The binder covered a stretch of β-strands and adjoining loops on bacterial 5-hydroxyisourate hydrolase. This surface combined leucine, proline and aromatic side chains with a polar group of histidines and an arginine, and it extended to the enzyme's C-terminal tail.

Target sequence: MTHLTTHVLDSVCGEPAAGIAVTLAAAATPLAHGATDSDGRLALGPDRLEPGEYSLTFRTGDYFAARGTASFHPSVTVTFTVDDSGRHLHVPLLLSPFAYSTYRGS

Starting design, a helical minibinder of 79 residues: SAEEYLDLPVAVFERMFALVQQGKDDEAVRFGKAMKAKHPEKLGKFFKAELRMLESDEEREGLLDVERRMIGVVKAALQ

Modelled complex:
Amino acid sequence: MTHLTTHVLDSVCGEPAAGIAVTLAAAATPLAHGATDSDGRLALGPDRLEPGEYSLTFRTGDYFAARGTASFHPSVTVTFTVDDSGRHLHVPLLLSPFAYSTYRGS
Amino acid sequence: SAEEYLDLPVAVFERMFALVQQGKDDEAVRFGKAMKAKHPEKLGKFFKAELRMLESDEEREGLLDVERRMIGVVKAALQ
Repeated sequence: MTHLTTHVLDSVCGEPAAGIAVTLAAAATPLAHGATDSDGRLALGPDRLEPGEYSLTFRTGDYFAARGTASFHPSVTVTFTVDDSGRHLHVPLLLSPFAYSTYRGS
Repeated sequence: SAEEYLDLPVAVFERMFALVQQGKDDEAVRFGKAMKAKHPEKLGKFFKAELRMLESDEEREGLLDVERRMIGVVKAALQ
């Protein structure tokens, strides 16, 4: 069973980035949406994803605007592949106003 | 610039992560410590937050090898 999680850290204040709207899509088709919780976490989408290409779009511009912080990106989109392994997918985001980083290490 | 300072934690983390991907964990620690010495309050706060994120993610989600090794690297850079 594959399920998708994310975790967002606000690297300016060193705190979880709570309340960020996130959309999961297969190609251009939205599948699910939600917002990060008080720990900056969100589990999104069905318990099982078919193999294919997907994206997460984080409404980061709104997050910074609500905090009075100037930022460059209105949103951040991370594209990733789901394979047929059934492995859990975790897509972290380190967020700054003019930069971001996502990572997976093997 | 102000933008460069605000983005410093991300830039530092990316370089440390890249070094660990290359198997250069000791270099990642040295780089992290050097940068923390230059920006002790900002990077100290960030490294503590990142360590909490990594440890929580390992406990709740499970981390891959490089990500797991980052726990040790970030801990060492805090010292």

Helix 1 of the binder lay along the target segment from Leu94 to Tyr103. Helix 3 crossed the target's Leu9 and reached His7, Arg41 and His90, while the following loop and the start of helix 4 met the target's tail, Arg104 to Ser106. All structures and binding outcomes described here were computed, and none came from measurement. Each mutant was made from the best design so far and compared with it.

The double edit p.Lys45Phe/p.Glu61Asn ranked far worse than the starting design. In helix 3, the binder's Lys45 had hydrogen-bonded to the backbone of target Cys13, and its Glu61 had hydrogen-bonded to target Thr5 and His88 and formed a salt bridge with Arg41. The mutant could not be placed reliably on the target, so its contacts were unknown, and neither edit could be blamed alone.

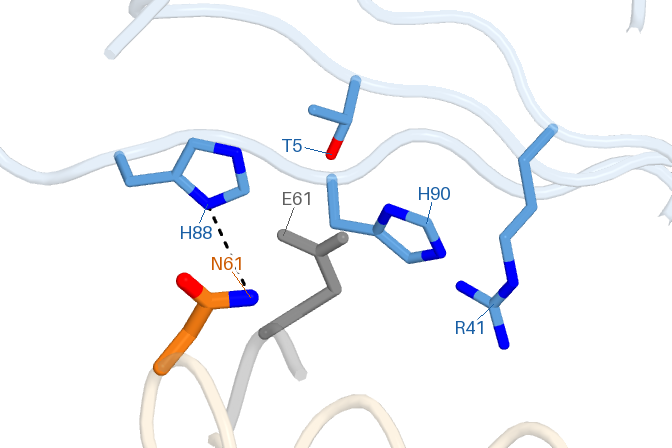
The p.Glu61Asn edit, with the old side chain in gray, the new one in orange, and target Thr5, Arg41, His88 and His90 in blue. Only one of the repeated predictions is pictured each time, with dashes for its possible hydrogen bonds; the text follows the consensus of the predictions, so the two can differ.

On its own, p.Lys45Leu scored below the start. Leucine has no side-chain donor to replace the lysine's hydrogen bond to target Cys13. That loss may have mattered, but the prediction gave no dependable arrangement of the complex against which to check the idea.

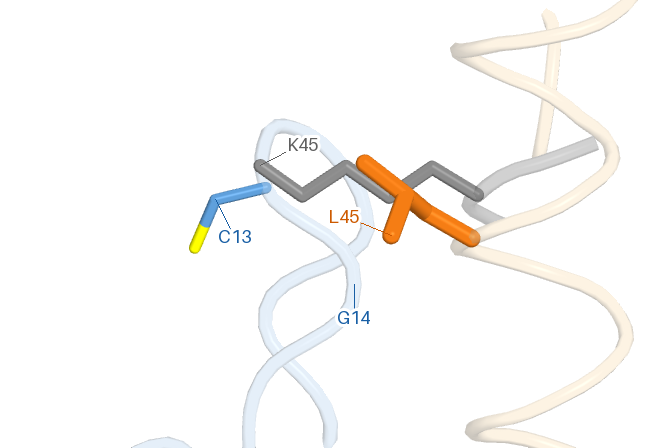
The p.Lys45Leu edit beside target Cys13 and Gly14.

In the loop after helix 3, p.Leu64Gln was predicted to be neutral and was not kept. Leucine had rested against target Arg104, Gly105 and Ser106, and glutamine still reached the first two. Although a salt bridge from binder Glu67 to target Arg104 also disappeared, this edge of the interface seemed to tolerate a polar side chain.

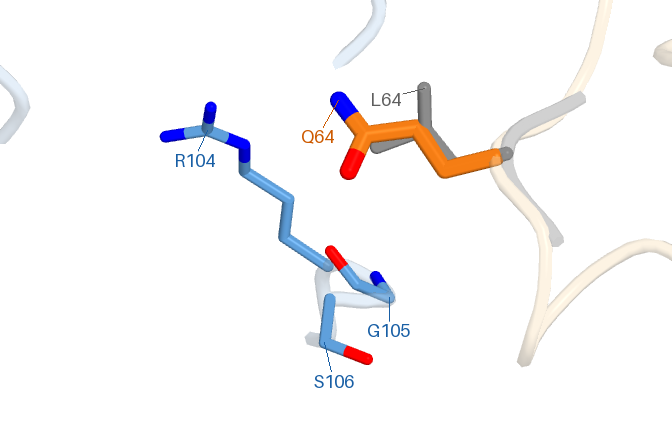
The p.Leu64Gln edit with target Arg104, Gly105 and Ser106.

With p.Leu6Trp in helix 1, predicted affinity was lower. The leucine had made a nonpolar contact with target Pro97. A much larger indole ring may have been hard to fit against that loop, although the mutant's position was too uncertain to show a cause.

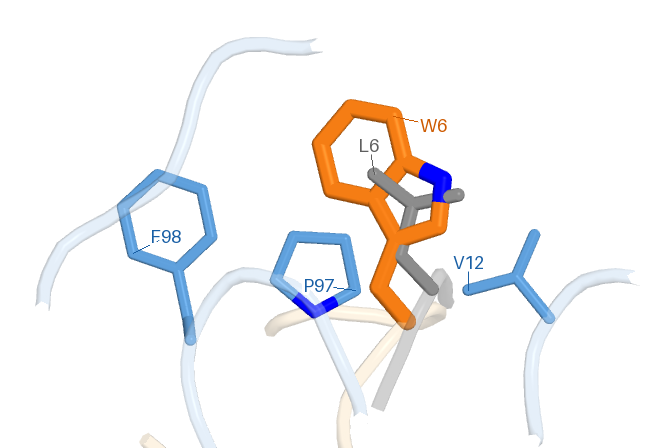
The p.Leu6Trp edit near target Val12, Pro97 and Phe98.

The mutant p.Glu61Phe ranked about level with the start, which remained the best design so far. Phenylalanine gave up the glutamate's hydrogen bonds and salt bridge and lay against target Met1, His88 and His90. Contact between the ring and the histidines may have offset the lost polar interactions.

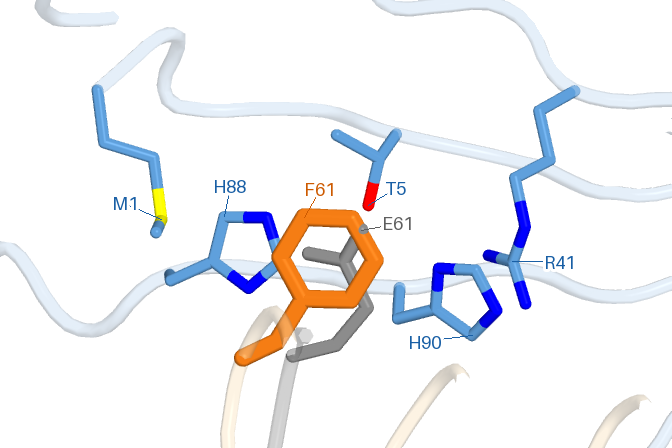
The p.Glu61Phe edit among target Met1, Thr5, Arg41, His88 and His90.

The helix 3 edit p.Glu50Met scored far above the start and was carried forward. Glutamate had hydrogen-bonded to target Tyr103, whereas methionine settled against target Leu94, and the binder's Phe13 gained a contact with target Ser101. Burying a carboxylate beside leucines strips it of water at a cost that a hydrogen bond may not repay. A flexible, nonpolar side chain probably suited this patch much better.

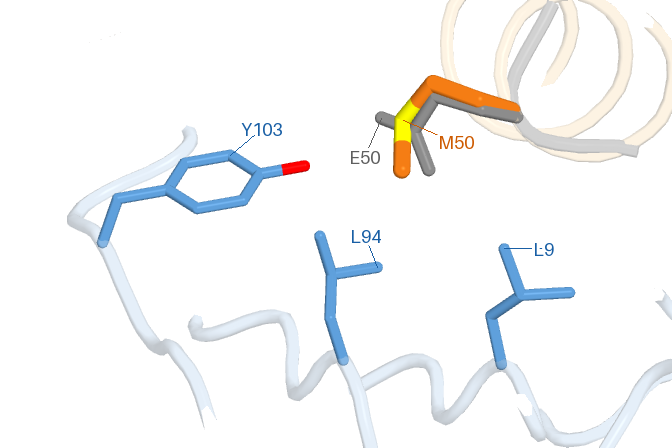
The p.Glu50Met edit with target Leu9, Leu94 and Tyr103.

On the Met50 design, the predicted effect of p.Ser56Tyr/p.Leu63Gln was negative. In helix 3, tyrosine leaned on target Arg41 where serine had made a hydrogen bond. In the loop, glutamine lost the leucine's contact with target Gly105 and only grazed Ser106. Hydrogen bonds from binder Asp57 to target His7 and from binder Glu61 to target Thr5 also went. New bonds formed to the target's tail but apparently did not compensate, and the two edits' contributions could not be separated.

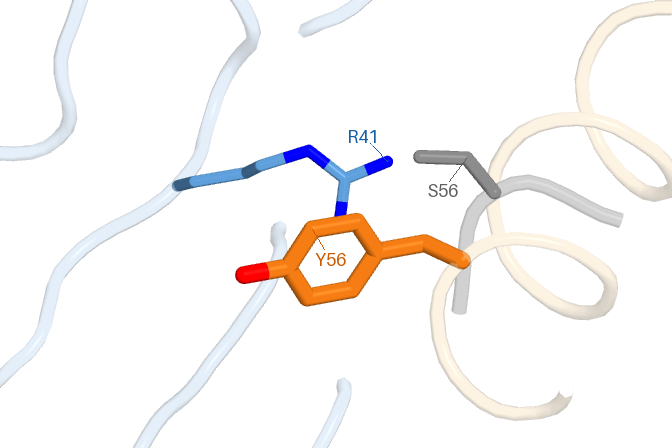
The p.Ser56Tyr edit next to target Arg41.

The mutant p.Phe46Pro ranked far worse than the best design so far. The phenylalanine had covered target Leu9 and Ser11, while proline made only marginal contact with Ser11 and Gly14. Helix 1 suffered too, as binder Phe13 lost target Ser101 and Tyr103, and binder Glu14 lost its hydrogen bond to Ser101. Proline removed a broad nonpolar surface and, lacking a backbone amide hydrogen, may also have distorted helix 3.

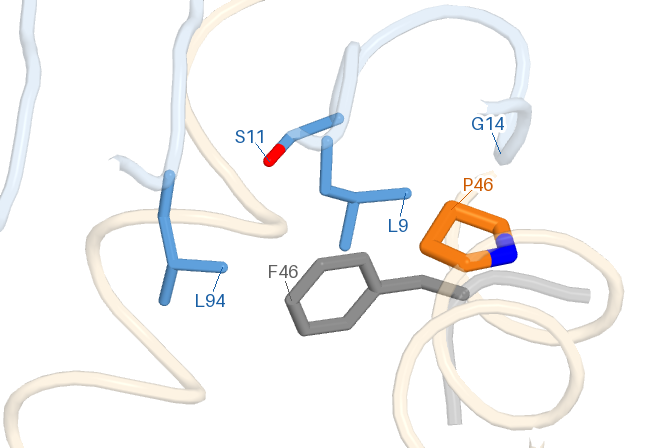
The p.Phe46Pro edit with target Leu9, Ser11, Gly14 and Leu94.

For p.Phe13Val, predicted affinity was much lower. From helix 1, the aromatic ring had spanned target Leu94, Ser101 and Tyr103, but valine scarcely reached Leu94. Since both side chains are hydrophobic, the result suggested that this position depended on size and reach as well as nonpolar character.

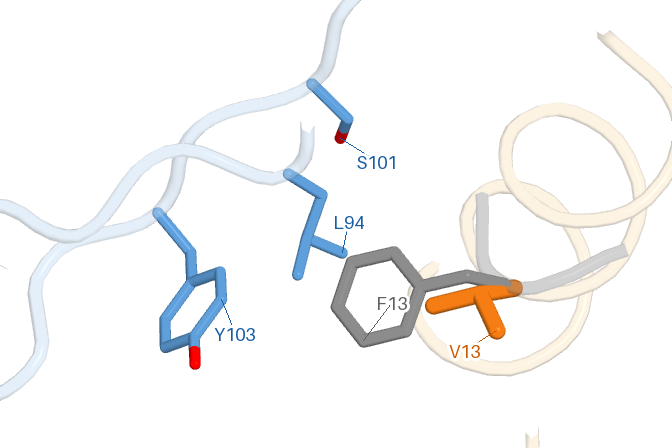
The p.Phe13Val edit facing target Leu94, Ser101 and Tyr103.

One turn earlier in helix 1, p.Val10Leu scored about the same as the Met50 design and was set aside. Leucine kept the valine's contacts with target Leu94 and Tyr100 and added Ser11 and Ala99. Meanwhile, binder Glu3 and Leu6 came away from target Phe98 and Pro97, respectively, so the local gains may have been cancelled nearby.

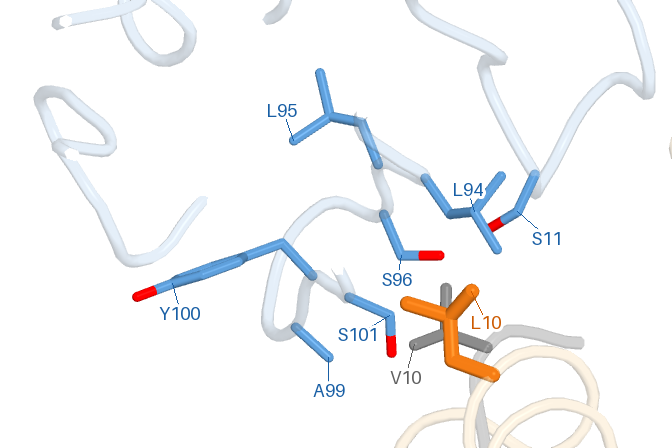
The p.Val10Leu edit amid target residues including Ser11, Leu94, Ala99 and Tyr100.

Near the start of helix 4, p.Glu67Pro was predicted to be strongly beneficial, and it joined Met50 in the best design so far. Glutamate had by then been resting only on target Tyr103, while proline met both Tyr103 and Gly105. Proline is readily accommodated in the first turn of a helix, and its rigid ring may have steadied the binder against the target's tail. The modest change in contacts did not by itself explain so large an effect.

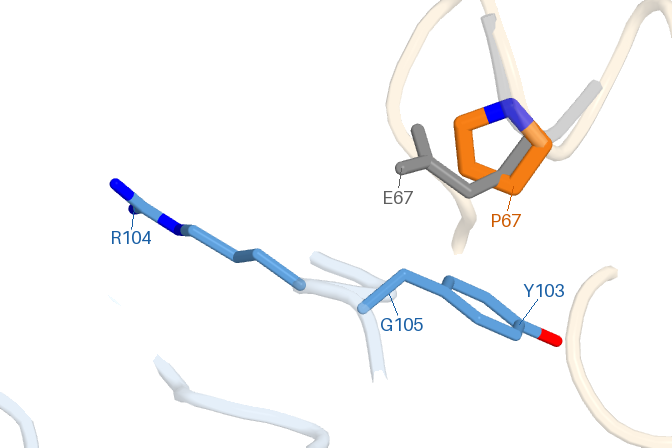
The p.Glu67Pro edit beside target Tyr103, Arg104 and Gly105.

The mutant p.Asp7Trp scored below this design. In helix 1, aspartate had fitted against target Ser96, Phe98 and Ala99 and hydrogen-bonded to the backbone of Phe98. Tryptophan merely brushed Ser96 and Ala99. Even though binder Leu6 picked up a backbone hydrogen bond with Phe98, this turn of the target seemed better matched by a small hydrogen-bond acceptor at position 7.

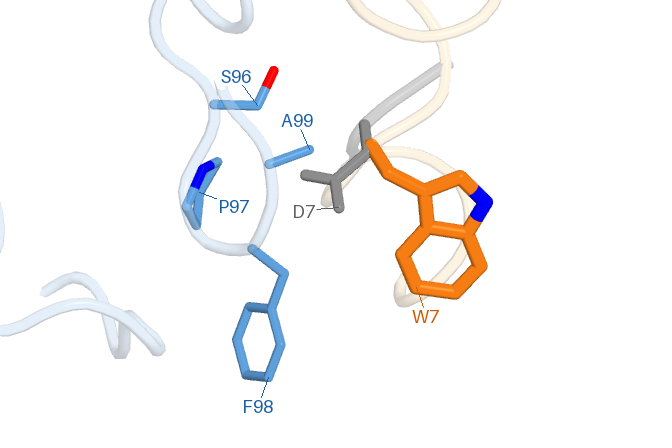
The p.Asp7Trp edit with target Ser96, Pro97, Phe98 and Ala99.

Together, p.Glu3Phe/p.Pro67Glu had a large negative predicted effect. Phenylalanine in helix 1 found no stable partner where glutamate had touched target Phe98, and the restored Glu67 kept target Tyr103 but lost Gly105. Undoing the proline probably accounted for much of the drop, given its earlier effect alone, but the edit at position 3 was never tried separately.

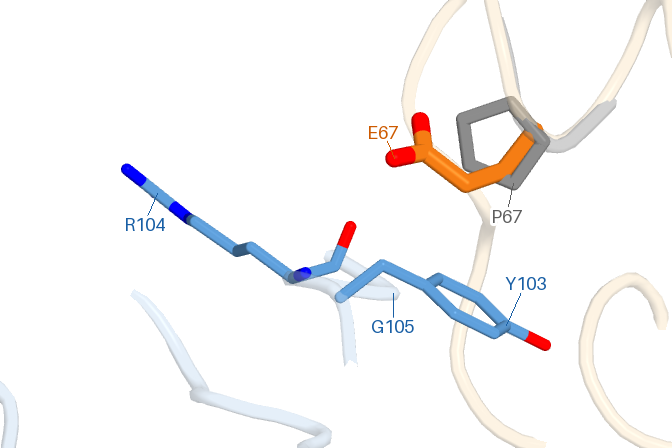
The p.Pro67Glu edit near target Tyr103, Arg104 and Gly105.

The adjacent helix 3 edits p.Ala49Gly/p.Met50Leu ranked better, and both were carried forward. Glycine retained little of the alanine's contact with target Leu9 and Gly14, while Leu50 reached target Leu9 as well as Leu94. Leucine may have filled the nonpolar patch more snugly, perhaps with room made by glycine, but neither edit was isolated. The binder's Lys45 also let go of target Cys13, so that hydrogen bond appeared dispensable in this design.

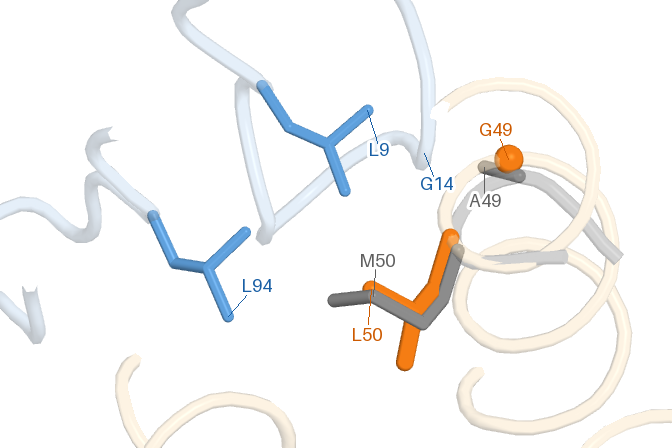
The p.Ala49Gly/p.Met50Leu edits with target Leu9, Gly14 and Leu94.

Predicted affinity was essentially unchanged by p.Lys42Leu, which was not retained. This helix 3 lysine had hardly met target Val12, and leucine made fuller contact with it. The pairing was chemically reasonable, but perhaps too peripheral to matter.

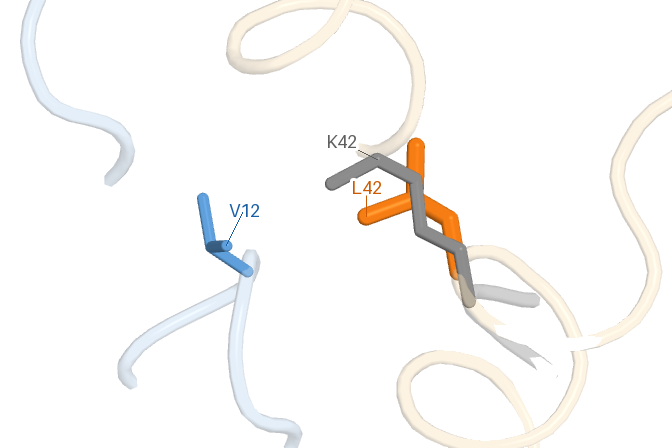
The p.Lys42Leu edit beside target Val12.

The edit p.Val10Ile was predicted to be neutral, so valine stayed. In this background, valine contacted only target Tyr100, whereas isoleucine also reached Leu94, Ala99 and Ser101. As with leucine at this position, a wider set of contacts did not translate into a better rank.

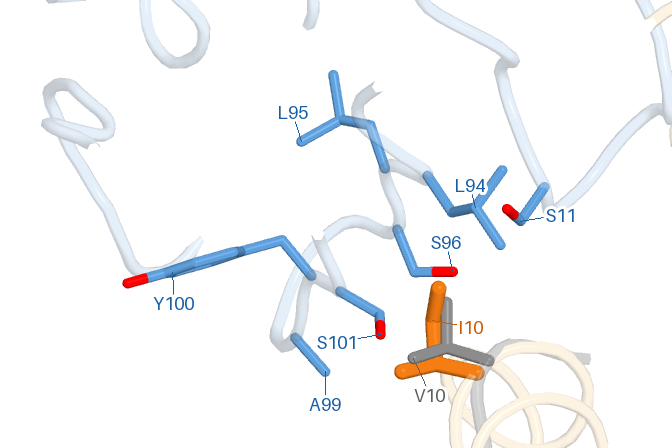
The p.Val10Ile edit amid target residues including Leu94, Ala99, Tyr100 and Ser101.

Repeated on the design carrying Gly49, Leu50 and Pro67, p.Glu61Phe scored about level and was not adopted. The glutamate's polar bonds to target Thr5, Arg41 and His88 gave way to ring contacts with His88, His90 and Ser106. Similar results in two backgrounds suggested that this site could be served by either kind of chemistry.

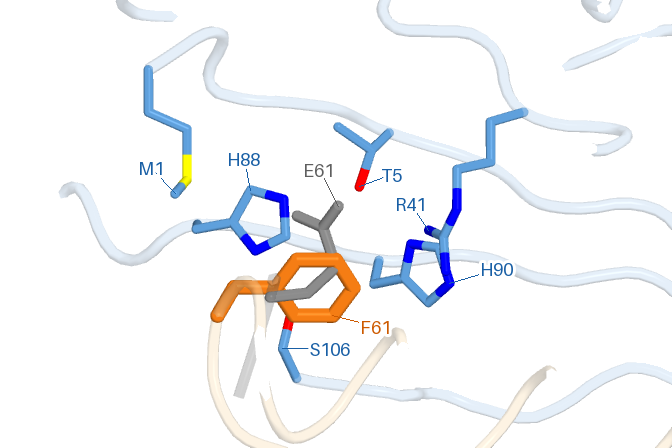
The p.Glu61Phe edit with target Met1, Thr5, Arg41, His88, His90 and Ser106.

The best design overall differed from the start by p.Ala49Gly/p.Glu50Leu/p.Glu67Pro. It ranked far better than the start, and its interface was predicted with confidence.

Final sequence: SAEEYLDLPVAVFERMFALVQQGKDDEAVRFGKAMKAKHPEKLGKFFKGLLRMLESDEEREGLLDVPRRMIGVVKAALQ

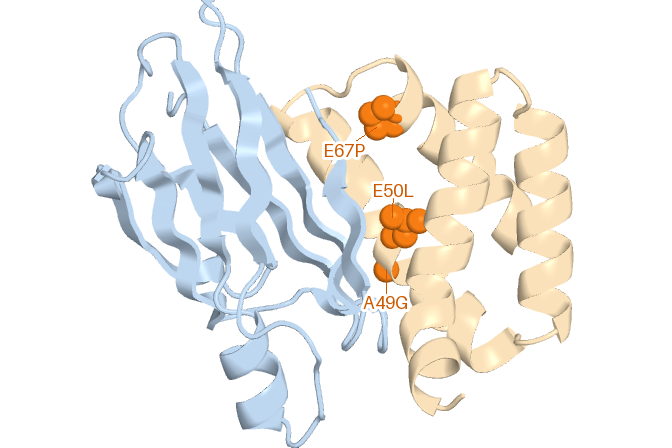
The whole final complex, with the target in pale blue, the binder in pale orange and the side chains that differ from the start as orange spheres.

Against this target, the predictions favored a nonpolar center over Leu9 and Leu94, extending toward Tyr103. On the binder, that meant large aromatic rings at positions 13 and 46 and a hydrophobic side chain at 50, with leucine next to Gly49 the best combination tried. They also favored proline at binder position 67, against the target's Tyr103 and Gly105. Around this center, the best design kept polar partners: Asp7 for the target backbone at Phe98 and Ala99, Glu14 for target Ser101, and Ser56 and Asp57 for the region around target Arg41. Of these, only Asp7 was edited alone.

Binder positions 10, 42, 61 and 64 accepted the single edits tried without predicted gain. The predictions argued against glutamate at 50 or 67, a small side chain such as valine at 13, proline at 46, tryptophan at 6 or 7, the pairing of Tyr56 with Gln63 and, at least in the starting design, leucine at 45. Overall, they favored matching each side chain to the local chemistry and backbone over simply adding contacts.